# Substitutions in a nanobody modelled against PDI3

The target was the protein disulfide isomerase PDI3 from Hexamita inflata, possibly a single domain of it: MIALVVSFSQVLDVTNNLGQEIKKNKYILVNYCDTKNKFCNILKPKYDELAVQMESSQFVIAFIDCSLNKDSCKNNEVNNYPTLNLYISGKLVEEYNFGPKEVVDIKKWLQAWDGKEL

The starting binder was this 125-residue nanobody: QVQLVETGGGLVQAGGSLRLSCAASGRDSFIRIMAWFRQAPGTEREFVALIYYSGNAYYADSVKGRFVISRDNDKNMAYLQMNSLKSEDTAIYYCGATVKFERTLGPSESDYDYWGQGTQVTVSS

Structure prediction before any mutation:
Amino acid sequence: MIALVVSFSQVLDVTNNLGQEIKKNKYILVNYCDTKNKFCNILKPKYDELAVQMESSQFVIAFIDCSLNKDSCKNNEVNNYPTLNLYISGKLVEEYNFGPKEVVDIKKWLQAWDGKEL
Amino acid sequence: QVQLVETGGGLVQAGGSLRLSCAASGRDSFIRIMAWFRQAPGTEREFVALIYYSGNAYYADSVKGRFVISRDNDKNMAYLQMNSLKSEDTAIYYCGATVKFERTLGPSESDYDYWGQGTQVTVSS
């Protein structure tokens, strides 16, 4: 008997199309990670929950696996993992370097940008 | 073009407080990061604090816990509340602003497109 485990994620995988998704989406948060990185693995369940809570917003919650696309992460000057970058209208507006990586804190950060036109 | 004007400098006793203001004006008014740097005679301009449009802030270790940066996005203002002032805080304080969307983290002088004229802060013993 085959057990079907249906798992869906509100997180957009942009490993192979990062540049396109940054340009396409008005508000997009990108989690730059390496799946072997301990802190990335700690963040993942929180990031998945963030995507659920942001489902009705205009924010696209995305991730890139830098182990599968090192050039894309290097070209965006990501030097450590995890790195959370917010893009608005194709432009990097903030790297989340100063706050805790809990859902409530990241959500509050994103909401401060909500509605901002560049 | 963005123009920055600092106010609020002056003479203050050690242990005292001052609040600096930086008013930004100009036609291209989206300012991603506003920052304070300072320069004592014979030294390079030193990072003090920065604040993103979001209100997230970062501080140099030498001022952490004593200084608070804030901004009012509607008025294009940044503020630096300086508490527990020490003689080492004596410097000209400069407001910086960036409109560019480069990856840099904002503690470097070269990250800022625009600068004010500076305001003198002198802390006496």

The site combined a target strand (L92 to E95), the following loop (N97 to P100), a helix (K108, W109, A112, W113) and the tail (K116, L118). It offered aromatic and aliphatic surfaces among charged side chains.

All structures and changes in binding came from computation, and none was checked by experiment. Each mutant was built on the best design so far and compared with it. Numbering is sequential along each chain, not an antibody scheme. Substituted residues are always the binder's, and the partners they touch are the target's.

## R32->G/F101->M/R103->Q

Binder R32, in CDR1, lay against target V93 and hydrogen-bonded to its backbone. In CDR3, F101 touched K91, V93 and L118, and R103 touched E77. The mutant ranked far lower, with no reliable pose. Losing an arginine and an aromatic ring together may have loosened the hold on the target strand.

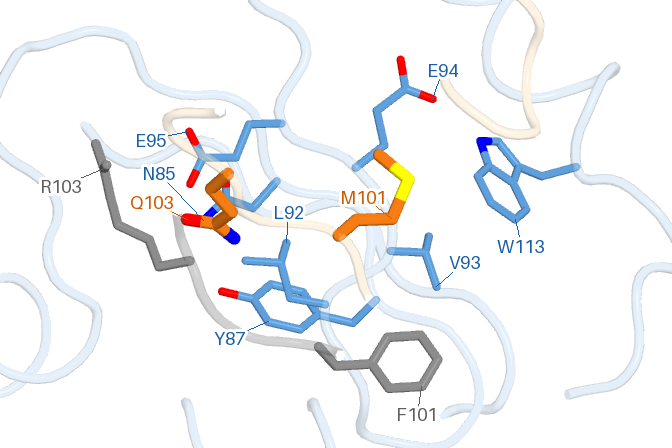
F101->M/R103->Q, overlaid on the earlier pose near target V93 and E95, with old side chains gray, new ones orange and target residues blue. Only one of the repeated predictions is pictured each time, with dashes for its possible hydrogen bonds; the text counts only contacts that most of the models share.

## L50->A/Y52->W/Y53->W/R103->V

In CDR2, L50 had no stable partner, Y52 rested on target E94 and F98, and Y53 on W113 and K116. R103 touched E77. Predicted affinity was lower. W53 kept the same partners, but W52 lost F98 and V103 lost E77, so the larger rings apparently brought nothing in compensation.

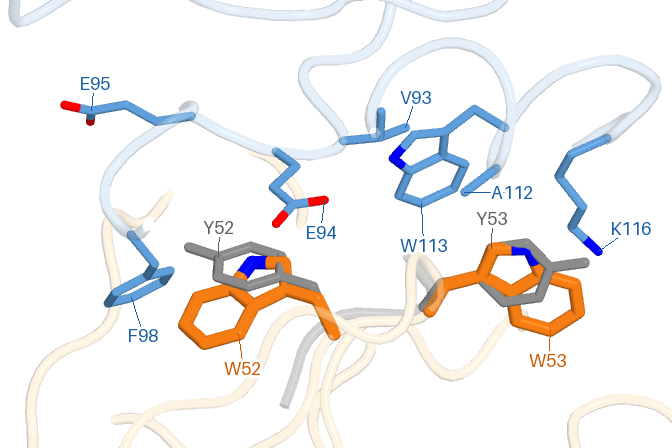
Y52->W/Y53->W beside target E94, F98, W113 and K116.

## R32->H/Y52->F/Y53->D/S54->K

R32 held target V93, the tyrosines covered E94, F98, W113 and K116, and S54 touched W113 and hydrogen-bonded to E94. The change was computed to be very unfavorable, leaving the pose uncertain. Placing charges beside the target's tryptophan was one plausible cost.

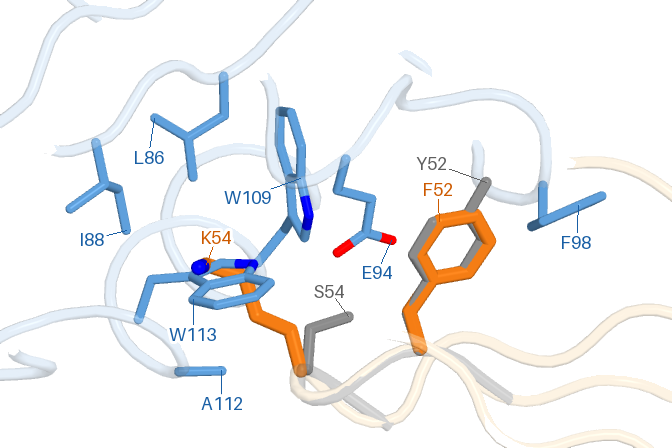
Y52->F/S54->K, overlaid on the earlier pose near target E94, F98 and W113.

## Y52->H/Y53->F

Y52 sat against target E94 and F98, and Y53 against W113 and K116. This mutant came out ahead in the prediction and became the best design so far.

H52 kept both partners and added a hydrogen bond to E94, while F53 also reached A112. The pose shifted: binder R32 exchanged its packing on V93 for a salt bridge to E94, and N56 bonded to the backbone of target D105. Binder F30 left L118, and S54 lost its bond to E94. A compact hydrogen-bonding ring probably suited the glutamate, and a nonpolar ring the helix, though their contributions were not separated.

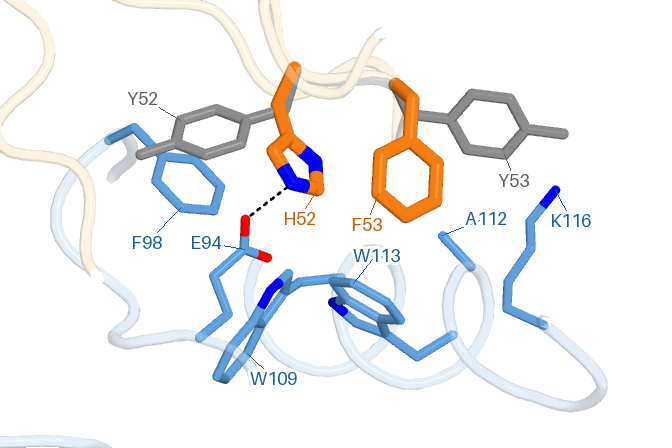
Y52->H/Y53->F near target E94, F98, A112 and W113, with the old binder overlaid on the new pose.

## R32->F/N56->Y

R32 formed the salt bridge to target E94, while N56 touched F98 and bonded to the D105 backbone. The pair was predicted to be neutral and was not kept. F32 contacted E94, W113 and L118, and Y56 lay along F98, G99 and P100, bonding to the F98 backbone. The broader packing may only have offset the polar interactions given up.

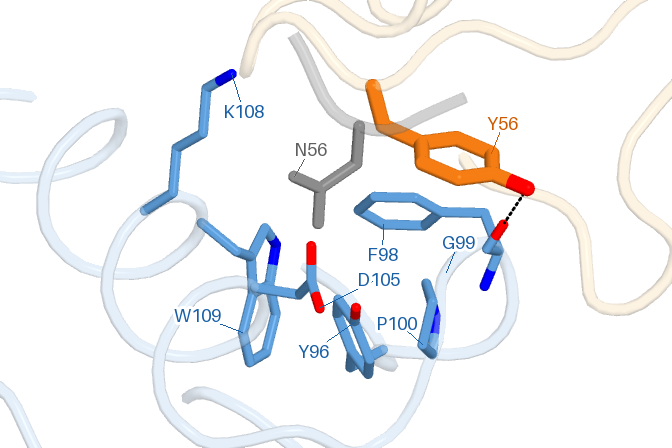
N56->Y beside target F98, G99, P100 and D105.

## R32->F/S54->R

R32 was paired with target E94, and S54 only grazed K108, W109 and A112. The mutant fell far behind in the prediction and had no dependable pose. Since F32 had just been tolerated alongside Y56, suspicion fell on R54, a long cation placed near the helix and its K108.

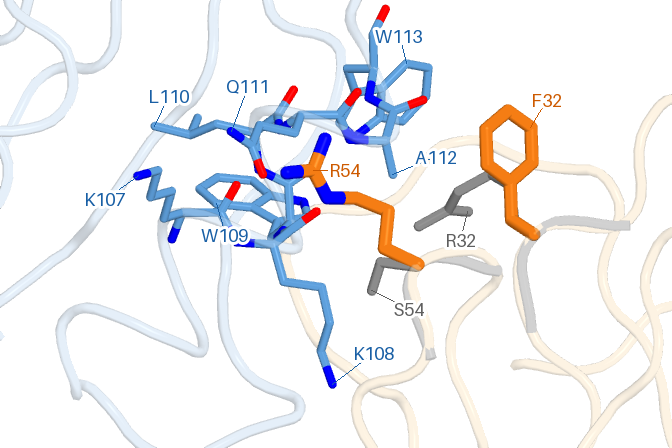
S54->R/R32->F, overlaid on the earlier pose near target K108, W109 and W113.

## F53->W/F101->K/R103->Y

F53 covered target A112, W113 and K116, and F101 now just brushed L92 and V93. R103 made salt bridges to E77 and E95 and bonded to the N76 backbone. Predicted affinity was essentially unchanged, so the mutant was set aside. W53 retained its partners, K101 skimmed V93 and Y103 met L92. New contacts from binder I33 to F98 and from the binder L105 backbone to N97 may have balanced the lost salt bridges.

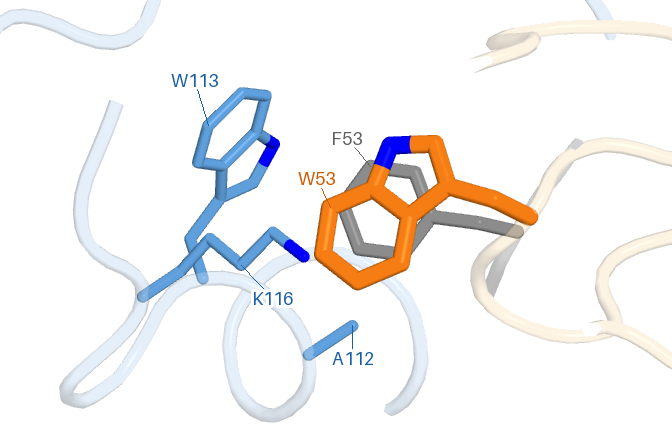
F53->W against target A112, W113 and K116.

## F53->L/S54->G/N56->D

F53 and, more lightly, S54 touched the target helix, while N56 met F98 and the D105 backbone. These substitutions were predicted to be strongly deleterious, and no convincing pose emerged. Leucine lacks a flat face to offer W113, and an aspartate near target D105 could have been repelled.

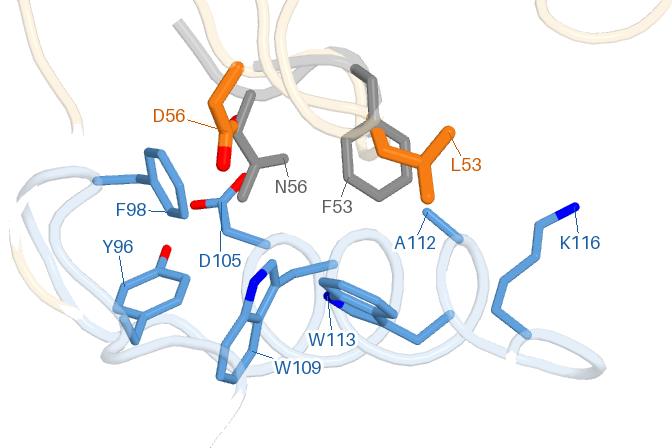
F53->L/N56->D near target F98, D105 and W113.

## R32->F/N56->Y/T98->I/L105->P

R32 again started from its bridge to target E94, and N56 from F98 and D105. In CDR3, binder T98 had no consistent contact and L105 grazed target N97. The mutant ranked higher, and all four substitutions were carried forward.

F32 rested on E94 and W113, Y56 on F98, G99 and P100, and P105 on F98. Binder F30 regained L118, while I98 remained without a partner. Because R32->F/N56->Y alone had been neutral, the gain seemed to require one or both CDR3 substitutions. Proline may have stiffened that loop against target F98.

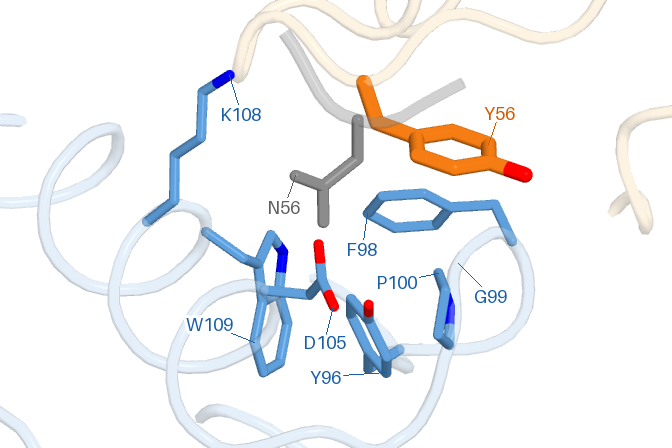
N56->Y alongside target F98, G99 and P100.

## F32->R/H52->A/F53->Y/A57->T

F32 touched target E94 and W113, H52 bonded to E94 and leaned on F98, and F53 covered A112 and W113. A57 had no regular partner. Predicted affinity was much lower, and the pose was unresolved. Alanine could supply neither the hydrogen bond nor the ring of H52, a likely part of the loss.

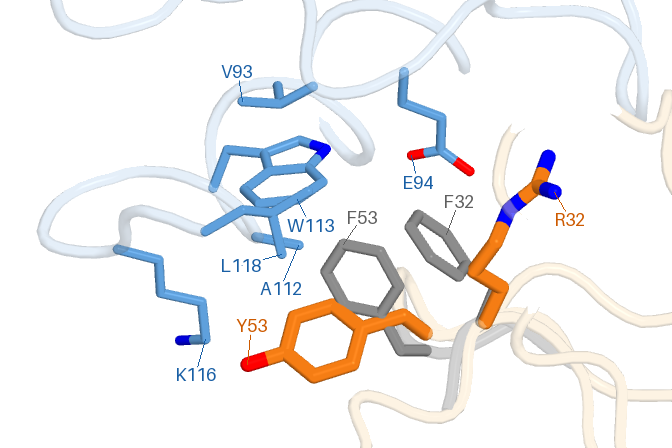
F32->R/F53->Y, overlaid on the earlier pose near target E94, A112 and W113.

## F30->Y/H52->L/S54->N/F101->Y

F30 lay on target W113 and L118, H52 bonded to E94, S54 skimmed F98 and the helix, and F101 lay along L92, V93 and E94. This combination ranked far lower and could not be placed with confidence. Leucine could not bond to E94, and the added hydroxyls may have been costly on largely nonpolar surfaces.

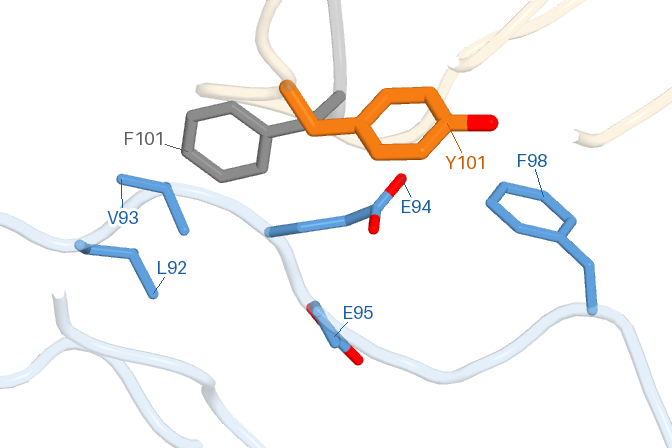
F101->Y beside target L92, V93 and E94.

## F53->Y/R103->M

F53 sat on target A112 and W113, whereas R103 by now only brushed N97. The pair was computed to be highly unfavorable, with no trustworthy pose. The hydroxyl might have fitted poorly against the helix, although loss of the arginine's charge could not be excluded.

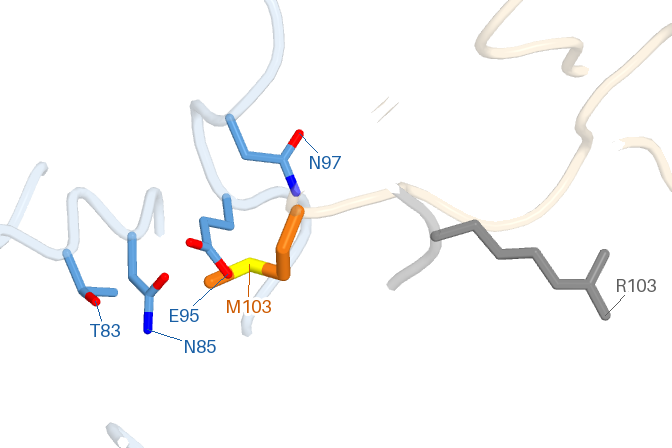
R103->M, overlaid on the earlier pose near target E95 and N97.

## S29->T/T104->S/P107->R

Neither S29 in CDR1 nor P107 in CDR3 held a stable contact, and T104 grazed target N97. The substitutions were predicted to be beneficial, making this the best design so far. T29 still had no partner, S104 still grazed N97, and R107 lightly touched F98. Such marginal contacts did not explain the gain.

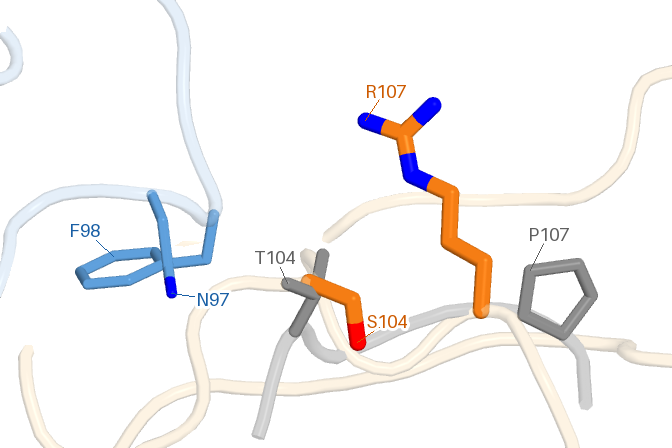
T104->S/P107->R near target N97 and F98.

## F53->L/S104->A

F53 covered target A112, W113 and K116, while S104 scarcely met N97. The mutant came out far behind in the prediction, without a settled pose. Given how little S104 touched, removal of the aromatic ring was the likelier cause.

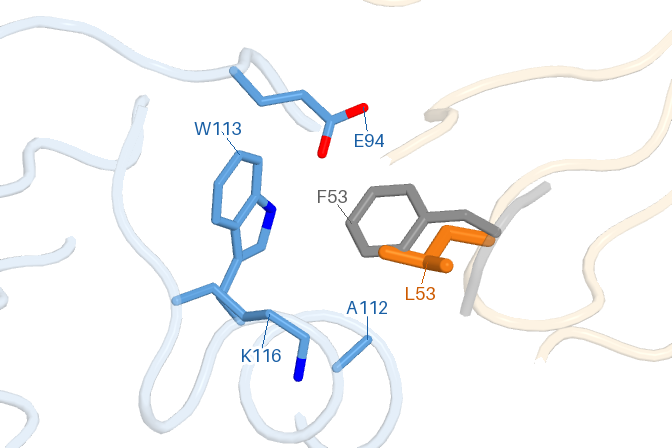
F53->L beside target A112, W113 and K116.

## F30->Y/R103->N

F30 rested on target W113 and L118, and R103 skimmed N97. Predicted affinity dropped sharply. Yet Y30 kept both partners, added K116 and bonded to the E117 backbone, while N103 bonded to E95 and N97. The contacts did not account for the result, a reminder that extra hydrogen bonds need not improve a design.

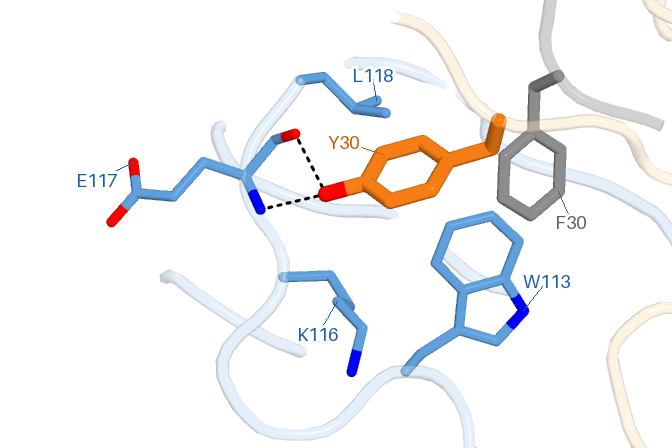
F30->Y among target W113, K116, E117 and L118.

## F32->R/F53->Y/Y56->N/P105->L

F32 touched target E94, W113 and L118, F53 touched A112, W113 and K116, Y56 spanned F98 to P100, and P105 grazed N97 and F98. Restoring these starting residues was predicted to be strongly deleterious.

R32 bonded to E94 and the V93 backbone, N56 bonded to the D105 backbone, and L105 met N97. However, these positions no longer touched A112, W113, L118, G99 or P100. Even with new hydrogen bonds elsewhere, polar contacts apparently could not replace that packing.

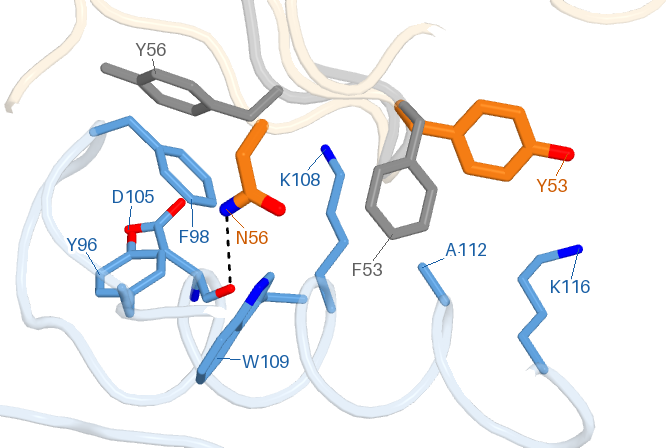
Y56->N/F53->Y near target F98, D105, A112 and K116.

## F30->N/F32->T/G55->F/F101->Y

F30 and F32 shared target W113 and L118, G55 brushed K108, and F101 followed L92 to E94. The mutant ranked much lower. N30 reached only K116, T32 scarcely touched E94, and F55 found no lasting partner. Y101 added a hydrogen bond to E95, but this probably could not repay the loss of both CDR1 rings.

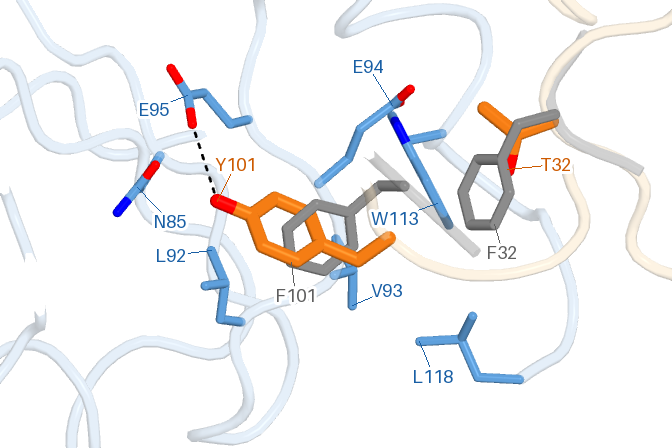
F101->Y/F32->T near target V93, E94, E95 and W113.

## T29->S/H52->Q/F53->Y/Y56->I

T29 had no steady partner, H52 engaged target E94 and F98, F53 covered A112, W113 and K116, and Y56 lay along F98 to P100. The change was computed to be very unfavorable. In a shifted pose, Q52 touched E94 without bonding, Y53 left A112, and I56 met only Y96. Binder Y53 and S54 formed hydrogen bonds to E94, but losing the packing around target F98 likely outweighed them.

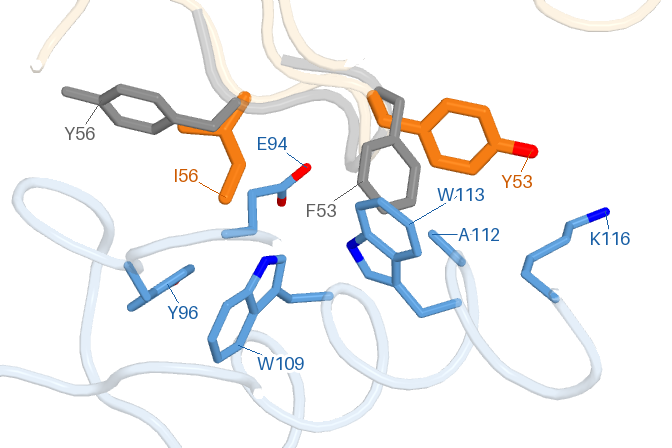
F53->Y/Y56->I near target E94, Y96 and W113, with the old binder overlaid on the new pose.

## The final design

The best design overall accumulated Y52->H/Y53->F, then R32->F/N56->Y/T98->I/L105->P, then S29->T/T104->S/P107->R. It ranked far higher than the start, with a confidently predicted interface.

Its sequence was: QVQLVETGGGLVQAGGSLRLSCAASGRDTFIFIMAWFRQAPGTEREFVALIHFSGYAYYADSVKGRFVISRDNDKNMAYLQMNSLKSEDTAIYYCGAIVKFERSPGRSESDYDYWGQGTQVTVSS

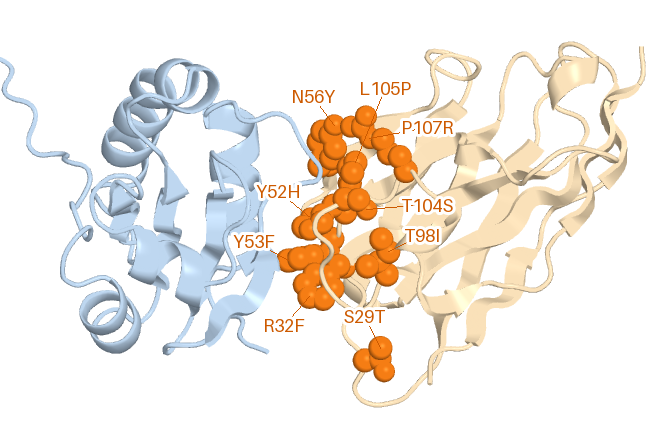
The whole final complex, with the target pale blue, the binder pale orange and side chains that differ from the start as orange spheres.

## What this target wants from a binder

The predictions favored an interface built from rings. Binder F30 and F32 covered target W113 and L118, F53 lay on A112, W113 and K116, Y56 followed F98 to P100, and F101 lined L92 to E94. At position 52 they favored histidine, which could both hydrogen-bond to E94 and rest on F98.

Position 53 appeared to need an aromatic side chain, preferably phenylalanine. Tryptophan was tolerated in one combination, whereas every mutant introducing leucine, aspartate or tyrosine there ranked far lower. So did every mutant that replaced H52, F30 or S54. Because substitutions always came in groups, these preferences remain inferences. Overall, the predictions favored keeping the small serine at 54, avoiding new charges at 53 and 54, and not trading aromatic packing for additional hydrogen bonds.